The binder covers a broad face of the target, made mostly of neighboring strands with a few loops at the edge. Much of this face is greasy, but it is bordered by charged residues and by strand edges whose backbone is open to hydrogen bonds. The target is a Laminin G domain protein from Strongyloidea, and the binder is an antibody Fv, with one heavy-chain and one light-chain variable domain. Structures and binding outcomes alike are computed here, not measured, and whether any of these designs really binds is unknown.

Target sequence: MHFSGLSYLEFKNEEHMNQITGDSLNMEINFKLSNSTGDDGLPKTQLLAFSGENGISGDFFRLLITQDREIQVMMNLGSGLVSLTHPSKLITSRWTRVEIVRKRRQVTLSVNDATPITTIAPGDSEQLNVYKGLFIGGMPPDSQHLDGFRGCIESIALGTVLLDHPKQATNAINIQDCDL

Starting design: VH: DVQLQESGPSLVKPSQTLSLTCSVTGDSIDDEFDSWIRKFPGNRLEYMGYVFGEGNTDYNPSLKSRISITRDTSKNQYYLDLNSVTTEDTATYYCANYQLQYWGQGTLVTVSA VL: DIVLTQSPATLSVTPGNSVSLSCRASQSLGGNLHWYQQKSHESPRLLIKFTKYLLSGIPSRFSGSGSGTDFTLSINSVETEDFGMYFCQQGFVTLFTFGGGTKLEIK

Predicted complex (target, then binder):
């Protein structure tokens, strides 16, 4: 699935949302970054995944590529912010596997075969309460302040569900086939 | 080439409010945790807290009744207010990003009558 | 609440020799331990993140190791520019804490 920077998938079905809500999350995303710079030639932060009830002001989950080509996951379970940035640099035009595992308050981020990194969410909250949907690769223009992902996403594994085709999404915007 | 720079008074009287500004260039503060750290005489470092997004804050429990960290994204600046200071608040104050990779130069603030 | 204990407090070394600096945590950090250098009149400089990942531009004579509660910063063949303070910092629990530091000085 090719993402142009103006592309996104939206998943609203209970089947998909049940895989990310609650006391655990296991997401694996396989993608190839094509360009880390914007139209002005400057490095840009790119959105890979987002789910949140009121942007970042409540419970949310956000996965992005930083300007420095590192993977960052952020979330709030209700008791404060978690942020992990894996020190591995992404290489454009190469496939990258990213895995996020949360078990209650403990969050682990893995990039390819590099050593996983771990943190623990603050406070006592252990549930991710997100119900409005899951966005992949971007969001609608009126909701997005970060650049959309530019590259190819081969698959997203959400717990027991594998997402590898735009027909599985509630909405698929500006998605094309990638060269395999 | 992200750069941070602290500014504010170098001398504050006991019981007053210490107010500092961090000015950031080379990147936007919109998506960074905007942190304050201080270093006491004797080389002890203390993480004071951060601000993120539209008012998400978390403060060191030892400071929670006295500290406020705020930001102005239109100026690309964030601020530290520490109320009711004592001589024990004498320290070099640093601003930094969340990963503590980019630090300001530090500003020494002395609390003295 | 995570206490980081650095030892020794001061380490005197002749340039060319190798040293190891210790940081011990009051609980397991899951590898979320970072090392900083601070020279006189400078801001702290991040050297190593997540136990062993050397930042770009940091000389390869620096390395990090450890797990759980015990972490080590090693400097192979100390150079005169390496003298100063070294701090560890935990990132496992938000509201980070720092160790008390180790002063590396010329013998």
């Amino acid at each position: 699935m090719h993402f142009s920077g103006l592309s996104y998938l939206e998943f609203k079905n209970e089947e998909h949302m049940n895989q990310i809500t609650g006391d655990s999350l296991n997401m694996e995303i396989n993608f190839k970054l094509s360009n880390s710079t914007g139209d002005d030639g400057l490095p840009k932060t790119q959105l890979l995944a987002f789910s949140g009830e009121n942007g970042i002001s409540g419970d949310f989950f956000r996965l992005l590529i930083t300007q420095d080509r590192e993977i960052q996951v952020m979330m709030n379970l209700g008791s404060g912010l978690v942020s992990l940035t894996h020190p591995s640099k992404l290489i454009t035009s190469r496939w990258t596997r990213v895995e996020i595992v949360r078990k209650r308050r403990q969050v682990t981020l893995s990039v390819n075969d590099a050593t996983p990194i771990t943190t623990i969410a603050p406070g006592d909250s252990e549930q991710l309460n997100v119900y409005k949907g899951l966005f992949i690769g971007g969001m609608p223009p009126d909701s997005q302040h970060l650049d959309g992902f530019r590259g190819c996403i081969e698959s997203i594994a959400l717990g027991t569900v594998l997402l590898d085709h735009p027909k599985q999404a509630t909405n698929a915007i500006n998605i094309q086939d990638c060269d395999l | 080439d992200v750069q941070l720079q602290e500014s504010g008074p170098s001398l504050v009287k006991p019981s007053q409010t210490l107010s500092l500004t961090c000015s950031v260039t080379g990147d936007s503060i919109d998506d960074e945790f905007d942190s304050w750290i201080r270093k006491f005489p004797g080389n002890r470092l203390e993480y004071m807290g951060y601000v993120f997004g539209e008012g998400n804050t978390d403060y060191n429990p030892s400071l929670k009744s006295r500290i406020s960290i705020t930001r102005d994204t239109s100026k690309n600046q964030y601020y530290l207010d520490l109320n009711s200071v004592t001589t024990e608040d004498t320290a070099t104050y640093y601003c930094a990003n969340y990963q503590l990779q980019y630090w300001g130069q530090g500003t020494l603030v002395t609390v003295s009558a | 609440d995570i206490v980081l204990t650095q030892s020794p407090a001061t380490l005197s070394v002749t340039p060319g020799n190798s040293v190891s600096l210790s940081c011990r945590a009051s609980q397991s950090l899951g590898g979320n331990l970072h090392w900083y250098q601070q020279k006189s009149h400078e801001s702290p400089r991040l050297l190593i993140k997540f136990t062993k990942y050397l930042l770009s531009g940091i000389p390869s004579r620096f390395s990090g190791s450890g797990s759980g509660t015990d972490f080590t910063l090693s400097i192979n063949s100390v150079e005169t520019e390496d003298f100063g303070m070294y701090f560890c910092q935990q990132g496992f629990v938000t509201l980070f804490t720092f160790g008390g530091g180790t002063k590396l000085e010329i013998k």

Residues are numbered sequentially along each chain. In the starting design, heavy-chain Phe33 and Phe52 share a greasy patch around the target's Met74 and Leu81, with heavy-chain Asp31 in a salt bridge to the target's Arg62 beside it. The light chain covers the other side. Its Phe50 rests on the target's Leu84, Pro87 and Ile117, its Lys49 pairs with the target's Glu70, and its Phe92 lies along the target's Thr118, Thr119 and Ile120, where its backbone also hydrogen-bonds to the strand.

Trial 1 makes two swaps in the starting design, light-chain phenylalanine 50 to tyrosine and light-chain glycine 91 to serine. Predicted affinity is lower, so the starting design remains the best design so far. Tyr50 still touches the target's Pro87 and Ile117 but gives up Leu84. Next to it, Gly91 has a backbone hydrogen bond to the target's Thr119, and Ser91 keeps only a faint contact there. Losing the greasy contact with Leu84 probably contributes, though the trial cannot separate the two swaps.

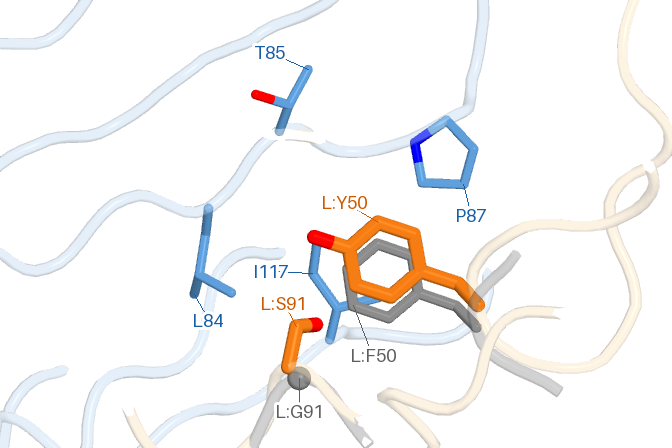
Light-chain phenylalanine 50 to tyrosine and glycine 91 to serine, near the target's Leu84, Thr85, Pro87 and Ile117; the old side chains are gray, the new ones orange and the target's residues blue. Only one of the repeated predictions is pictured each time, with dashes for its possible hydrogen bonds; the text counts only contacts that most of the models share.

Trial 2 returns to the starting design and pairs light-chain phenylalanine 50 to methionine with light-chain phenylalanine 92 to valine. The pair is strongly disfavored by the calculation, and the best design so far does not change. Met50 keeps the target's Pro87 and Ile117 but, like the tyrosine before it, loses Leu84. Val92 keeps its backbone hydrogen bond to the target's Thr119, while the side-chain packing on Thr118, Thr119 and Ile120 disappears, along with a second backbone bond to Ile120. Valine is much smaller than phenylalanine, which may leave this stretch of strand poorly covered.

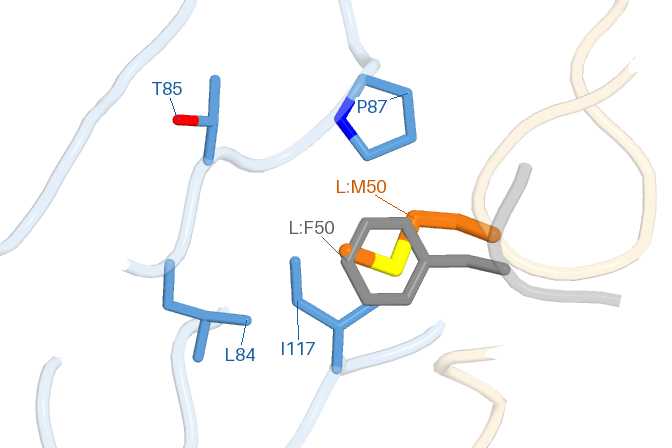
Light-chain phenylalanine 50 to methionine, near the target's Leu84, Thr85, Pro87 and Ile117.

Trial 3 tests light-chain asparagine 32 to serine together with light-chain threonine 94 to methionine, again in the starting design. Predicted affinity is much lower, and the starting design stands. Asn32 uses its side chain to hydrogen-bond to the backbone of the target's Thr118, whereas Thr94 only grazes the target's Leu81 and Pro122. The model does not place the variant reliably, so its new contacts cannot be read. One possible reason is that serine is shorter than asparagine and may not reach Thr118.

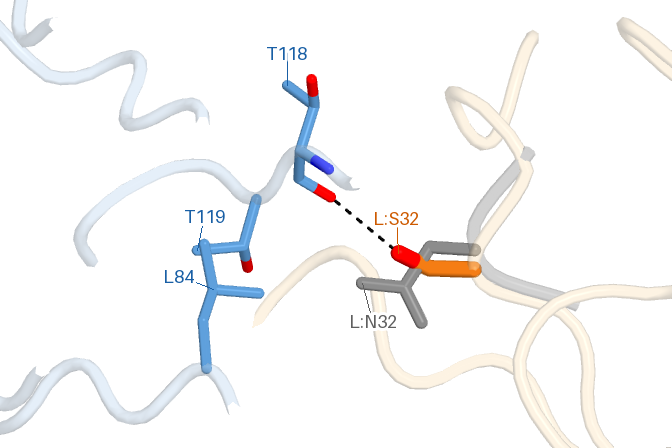
Light-chain asparagine 32 to serine, near the target's Leu84, Thr118 and Thr119.

In trial 4 the swaps are heavy-chain tyrosine 102 to histidine and light-chain lysine 49 to methionine. The calculation sees almost no difference, and the starting design is kept. Tyr102 has only a slight contact with the target's Asp68, and His102 has no lasting one. Met49 still packs on the target's Pro87 but, having no charge, cannot form the salt bridge to Glu70. Elsewhere, heavy-chain Asn56 picks up a contact with the target's Leu81. Whether that offsets the lost salt bridge, or the bridge simply counts for little, the contacts do not say.

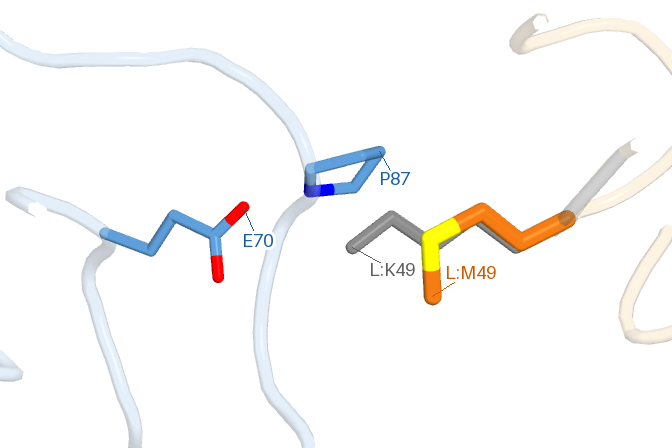
Light-chain lysine 49 to methionine, near the target's Glu70 and Pro87.

Trial 5 changes the same lysine differently: light-chain lysine 49 to valine, with light-chain tyrosine 53 to aspartate. This combination is heavily disfavored by the calculation and is not kept. In the starting design Lys49 bridges to the target's Glu70 and packs on Pro87, and Tyr53 packs on Pro87 as well. The variant has no dependable modelled position, so what replaces those contacts is unknown. A small, charged aspartate is probably a poor substitute for an aromatic ring against a proline, but the share of each swap stays open.

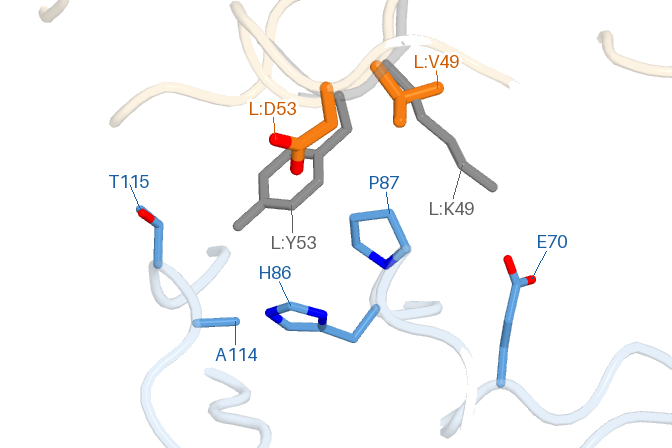
Light-chain tyrosine 53 to aspartate and lysine 49 to valine, laid onto the earlier design's pose, near the target's Glu70, His86, Pro87, Ala114 and Thr115.

Trial 6 moves to the heavy chain, with heavy-chain phenylalanine 33 to asparagine, and adds light-chain glycine 91 to threonine. Predicted affinity drops sharply, leaving the starting design in place. Phe33 packs on the target's Met74, Leu81 and Ser83; Asn33 holds nothing steadily. The salt bridge from heavy-chain Asp31 to the target's Arg62 goes too, as does light-chain Phe50's contact with Leu84. Thr91 retains the backbone hydrogen bond to Thr119, and heavy-chain Tyr98 gains a contact with Leu81. A polar asparagine is likely a bad match for the greasy patch of Met74 and Leu81.

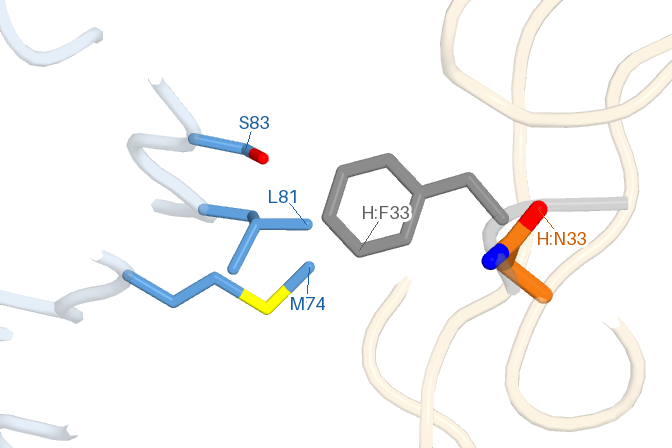
Heavy-chain phenylalanine 33 to asparagine, near the target's Met74, Leu81 and Ser83.

Trial 7 combines light-chain lysine 52 to arginine with light-chain phenylalanine 92 to valine. The result is much lower predicted affinity, and the best design so far is unchanged. Lys52 hydrogen-bonds to the target's Thr115, and Phe92 makes the strand contacts already described. Neither can be followed into the variant, whose placement is uncertain. Arginine keeps the positive charge of lysine, so the smaller side chain at position 92 is the more obvious suspect, though this is only an inference.

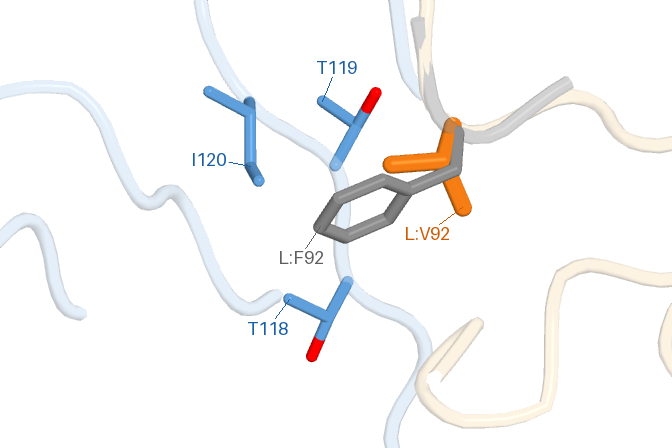
Light-chain phenylalanine 92 to valine, near the target's Thr118, Thr119 and Ile120.

Trial 8 takes position 92 further, with light-chain phenylalanine 92 to glycine, and adds light-chain glycine 30 to isoleucine. The calculation disfavors the pair by a wide margin; the starting design holds. Gly30 lies at the edge of the interface, just brushing the target's Thr118. The model gives no trustworthy position for the variant. Glycine has no side chain to cover the target's Thr118, Thr119 and Ile120, which may be the main cost, but the bulk added at position 30 could matter too.

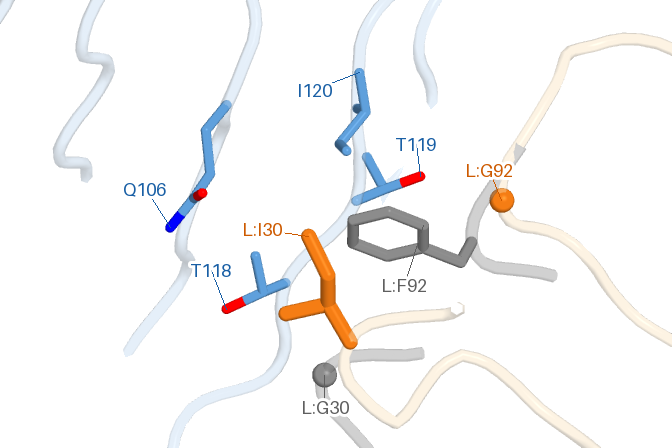
Light-chain phenylalanine 92 to glycine and glycine 30 to isoleucine, near the target's Gln106, Thr118, Thr119 and Ile120.

In trial 9, heavy-chain tyrosine 50 to aspartate joins light-chain phenylalanine 92 to proline. Predicted affinity is far lower, and the swaps are dropped. Tyr50 makes only a light contact with the target's Leu81, while Phe92 is central on the light-chain side. Once more the variant's contacts cannot be read with confidence. Proline lacks the backbone hydrogen that most residues can offer to a neighboring strand, and it also lacks the aromatic ring, so it is probably unsuited to position 92.

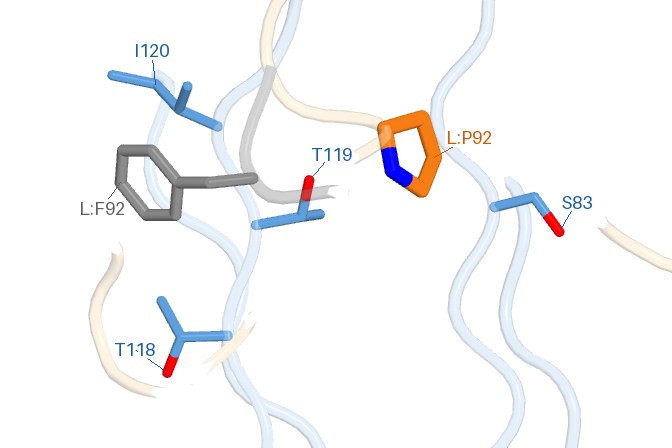
Light-chain phenylalanine 92 to proline, laid onto the earlier design's pose, near the target's Ser83, Thr118, Thr119 and Ile120.

Trial 10 swaps two heavy-chain residues of the starting design, phenylalanine 33 to isoleucine and glycine 55 to aspartate. Predicted affinity is higher, and this variant becomes the best design so far. Ile33 still packs on the target's Met74 and Leu81, giving up only Ser83. Gly55 has no lasting contact, whereas Asp55 reaches the target's Ser57. Isoleucine stays nonpolar, which plausibly suits the greasy patch, and aspartate puts a polar group beside a polar serine. The two swaps are not tested apart.

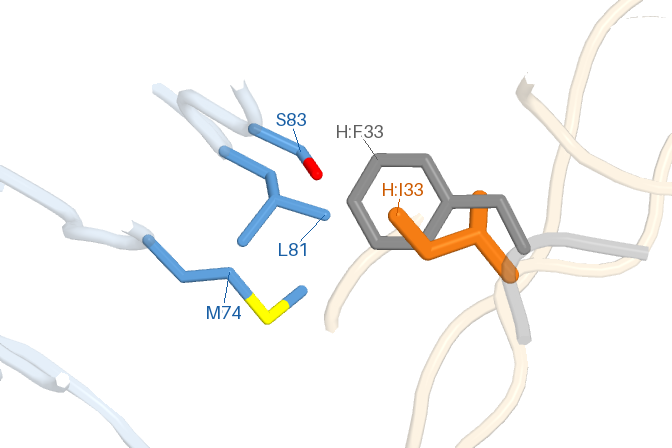
Heavy-chain phenylalanine 33 to isoleucine, near the target's Met74, Leu81 and Ser83.

Trial 11 builds on that design, with light-chain phenylalanine 50 to leucine and light-chain glycine 91 to threonine. It is strongly disfavored by the calculation, so the trial 10 design stays. Leu50 touches only the target's Pro87, where Phe50 also covers Leu84 and Ile117. Thr91 has no steady contact. Light-chain Lys52 loses its hydrogen bond to Thr115, and Phe92 one of its backbone bonds to Ile120. Leucine is nonpolar but smaller than phenylalanine, and it may simply cover too little.

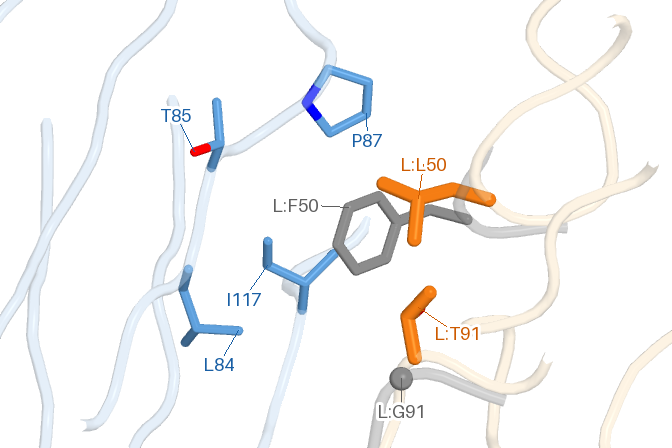
Light-chain phenylalanine 50 to leucine and glycine 91 to threonine, near the target's Leu84, Thr85, Pro87 and Ile117.

Trial 12 applies heavy-chain phenylalanine 52 to tyrosine and light-chain glycine 91 to aspartate to the trial 10 design. Predicted affinity is lower, and nothing is carried forward. Tyr52 gains a hydrogen bond to the target's Asn76 and a contact with Phe60, but loses Met74. Meanwhile heavy-chain Asn56 loses its own hydrogen bonds to Asn76 and to the backbone of Ile56, and Asp55 leaves Ser57. Asp91 still only skims Thr119. The new bond seems to come at the expense of older ones, although the aspartate may also contribute.

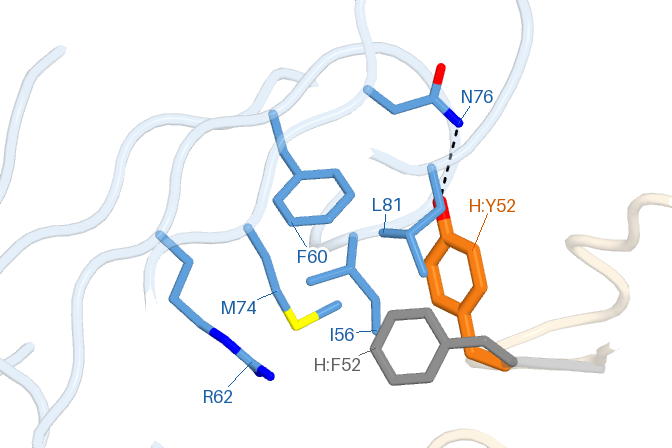
Heavy-chain phenylalanine 52 to tyrosine, near the target's Ile56, Phe60, Arg62, Met74, Asn76 and Leu81.

Trial 13 puts heavy-chain aspartate 55 to leucine and light-chain phenylalanine 92 to glutamine into the trial 10 design. The calculation disfavors them, and the best design so far stays put. Leu55 hardly meets the target's Ser57. Gln92 keeps the backbone hydrogen bond to Thr119 but loses the packing on Thr118, Thr119 and Ile120. Three hydrogen bonds appear elsewhere, from heavy-chain Gln99 to Thr85, heavy-chain Tyr102 to Asp68 and light-chain Tyr53 to the backbone of Thr115, yet they do not rescue the prediction. The missing aromatic ring at position 92 is a likely part of the cause.

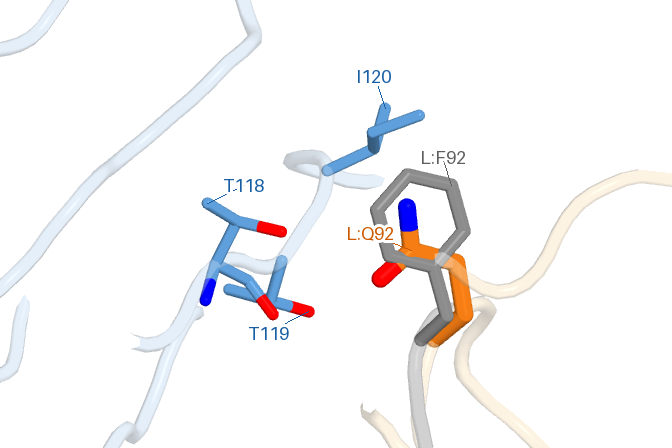
Light-chain phenylalanine 92 to glutamine, near the target's Thr118, Thr119 and Ile120.

Trial 14 tries heavy-chain glutamine 99 to glutamate and light-chain threonine 94 to isoleucine on the trial 10 design. Predicted affinity is higher, and the variant takes over as the best design so far. Gln99 only skims the target's Gln72, Ser83 and Thr85. Glu99 hydrogen-bonds to Ser83 and Thr85 and to the backbone of Leu84 and Thr85, and packs on Ser83 and Leu84. Ile94 adds just a light touch on Leu81, Ser83 and Pro122, while heavy-chain Asp55 gains a hydrogen bond to Ser57. Glutamate is close to glutamine in size, so its negative charge may be what strengthens the hydrogen bonding, though Ile94 may help as well.

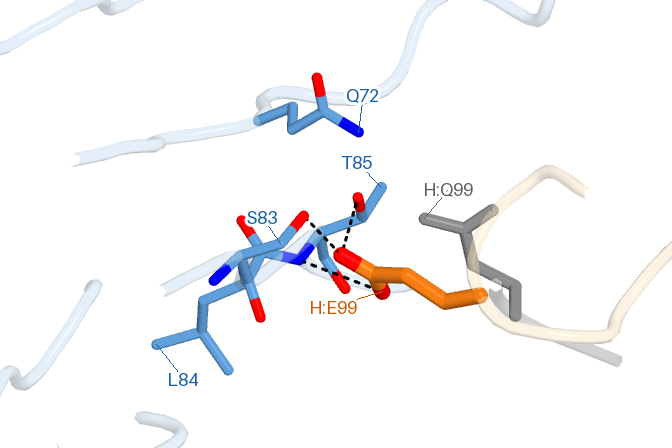
Heavy-chain glutamine 99 to glutamate, near the target's Gln72, Ser83, Leu84 and Thr85.

Trial 15 starts from the trial 14 design, with heavy-chain tyrosine 98 to leucine and light-chain asparagine 32 to glutamine. Predicted affinity is much lower, and the trial 14 design is retained. Tyr98 makes slight contacts with the target's Thr66, Gln67 and Asp68; Leu98 merely grazes Ser83. Gln32 keeps the hydrogen bond to the backbone of Thr118, and Glu99 gains one to Gln72. However, heavy-chain Ile33 loses Leu81, light-chain Phe50 loses Leu84, and Phe92 loses a backbone bond to Ile120. Glutamine is longer than asparagine and may disturb its neighbors, but the contacts do not show which swap is responsible.

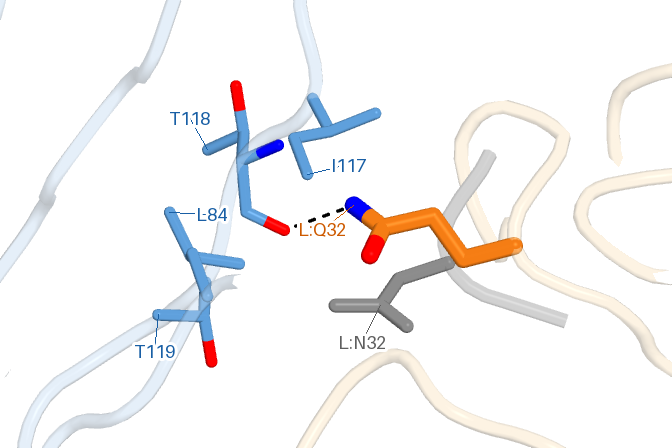
Light-chain asparagine 32 to glutamine, near the target's Leu84, Ile117, Thr118 and Thr119.

The overall best is the design from trial 14, with predicted affinity far higher than that of the starting design. It carries heavy-chain Ile33, Asp55 and Glu99 and light-chain Ile94, and its modelled interface is confident.

Final design: VH: DVQLQESGPSLVKPSQTLSLTCSVTGDSIDDEIDSWIRKFPGNRLEYMGYVFGEDNTDYNPSLKSRISITRDTSKNQYYLDLNSVTTEDTATYYCANYELQYWGQGTLVTVSA VL: DIVLTQSPATLSVTPGNSVSLSCRASQSLGGNLHWYQQKSHESPRLLIKFTKYLLSGIPSRFSGSGSGTDFTLSINSVETEDFGMYFCQQGFVILFTFGGGTKLEIK

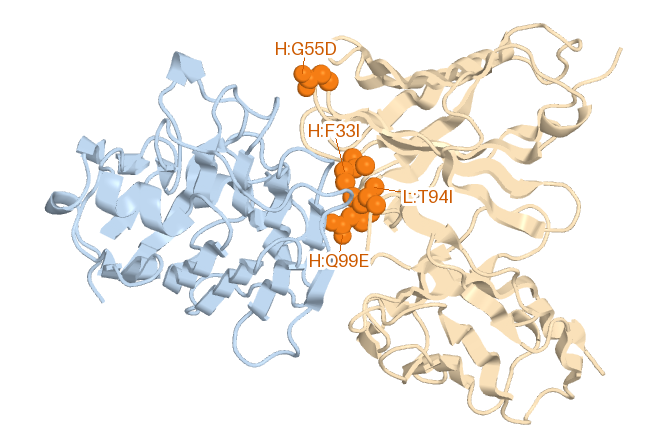
The whole final complex, with the target in pale blue, the binder in pale orange and the side chains that differ from the start as orange spheres.

What the predictions favor on this target is a greasy core with well-placed polar contacts around it. On the heavy chain, position 33 calls for a nonpolar side chain against Met74 and Leu81: isoleucine appears in a favored pair, asparagine in a strongly disfavored one. Phe52 is best left alone on present evidence. Position 55 seems to suit aspartate, near Ser57, better than leucine, and glutamate at position 99 makes a rich set of hydrogen bonds around Ser83 to Thr85.

On the light chain, Phe50 and Phe92 look like the anchors. Every replacement tried at 50 loses Leu84, no replacement at 92 shows the original packing, and all of them come out lower. Gly91 is also best kept, since serine, threonine and aspartate each appear only in disfavored pairs. Asn32 is worth keeping too, though keeping its hydrogen bond to Thr118 is not enough by itself. Lys49 is less clear, as methionine there is tolerated alongside another swap despite losing the salt bridge to Glu70.

The things to avoid are polar side chains facing Met74 and Leu81, and small, polar or proline replacements for Phe92. Because every trial pairs two swaps, these lessons remain provisional, and testing the swaps singly would sharpen them most.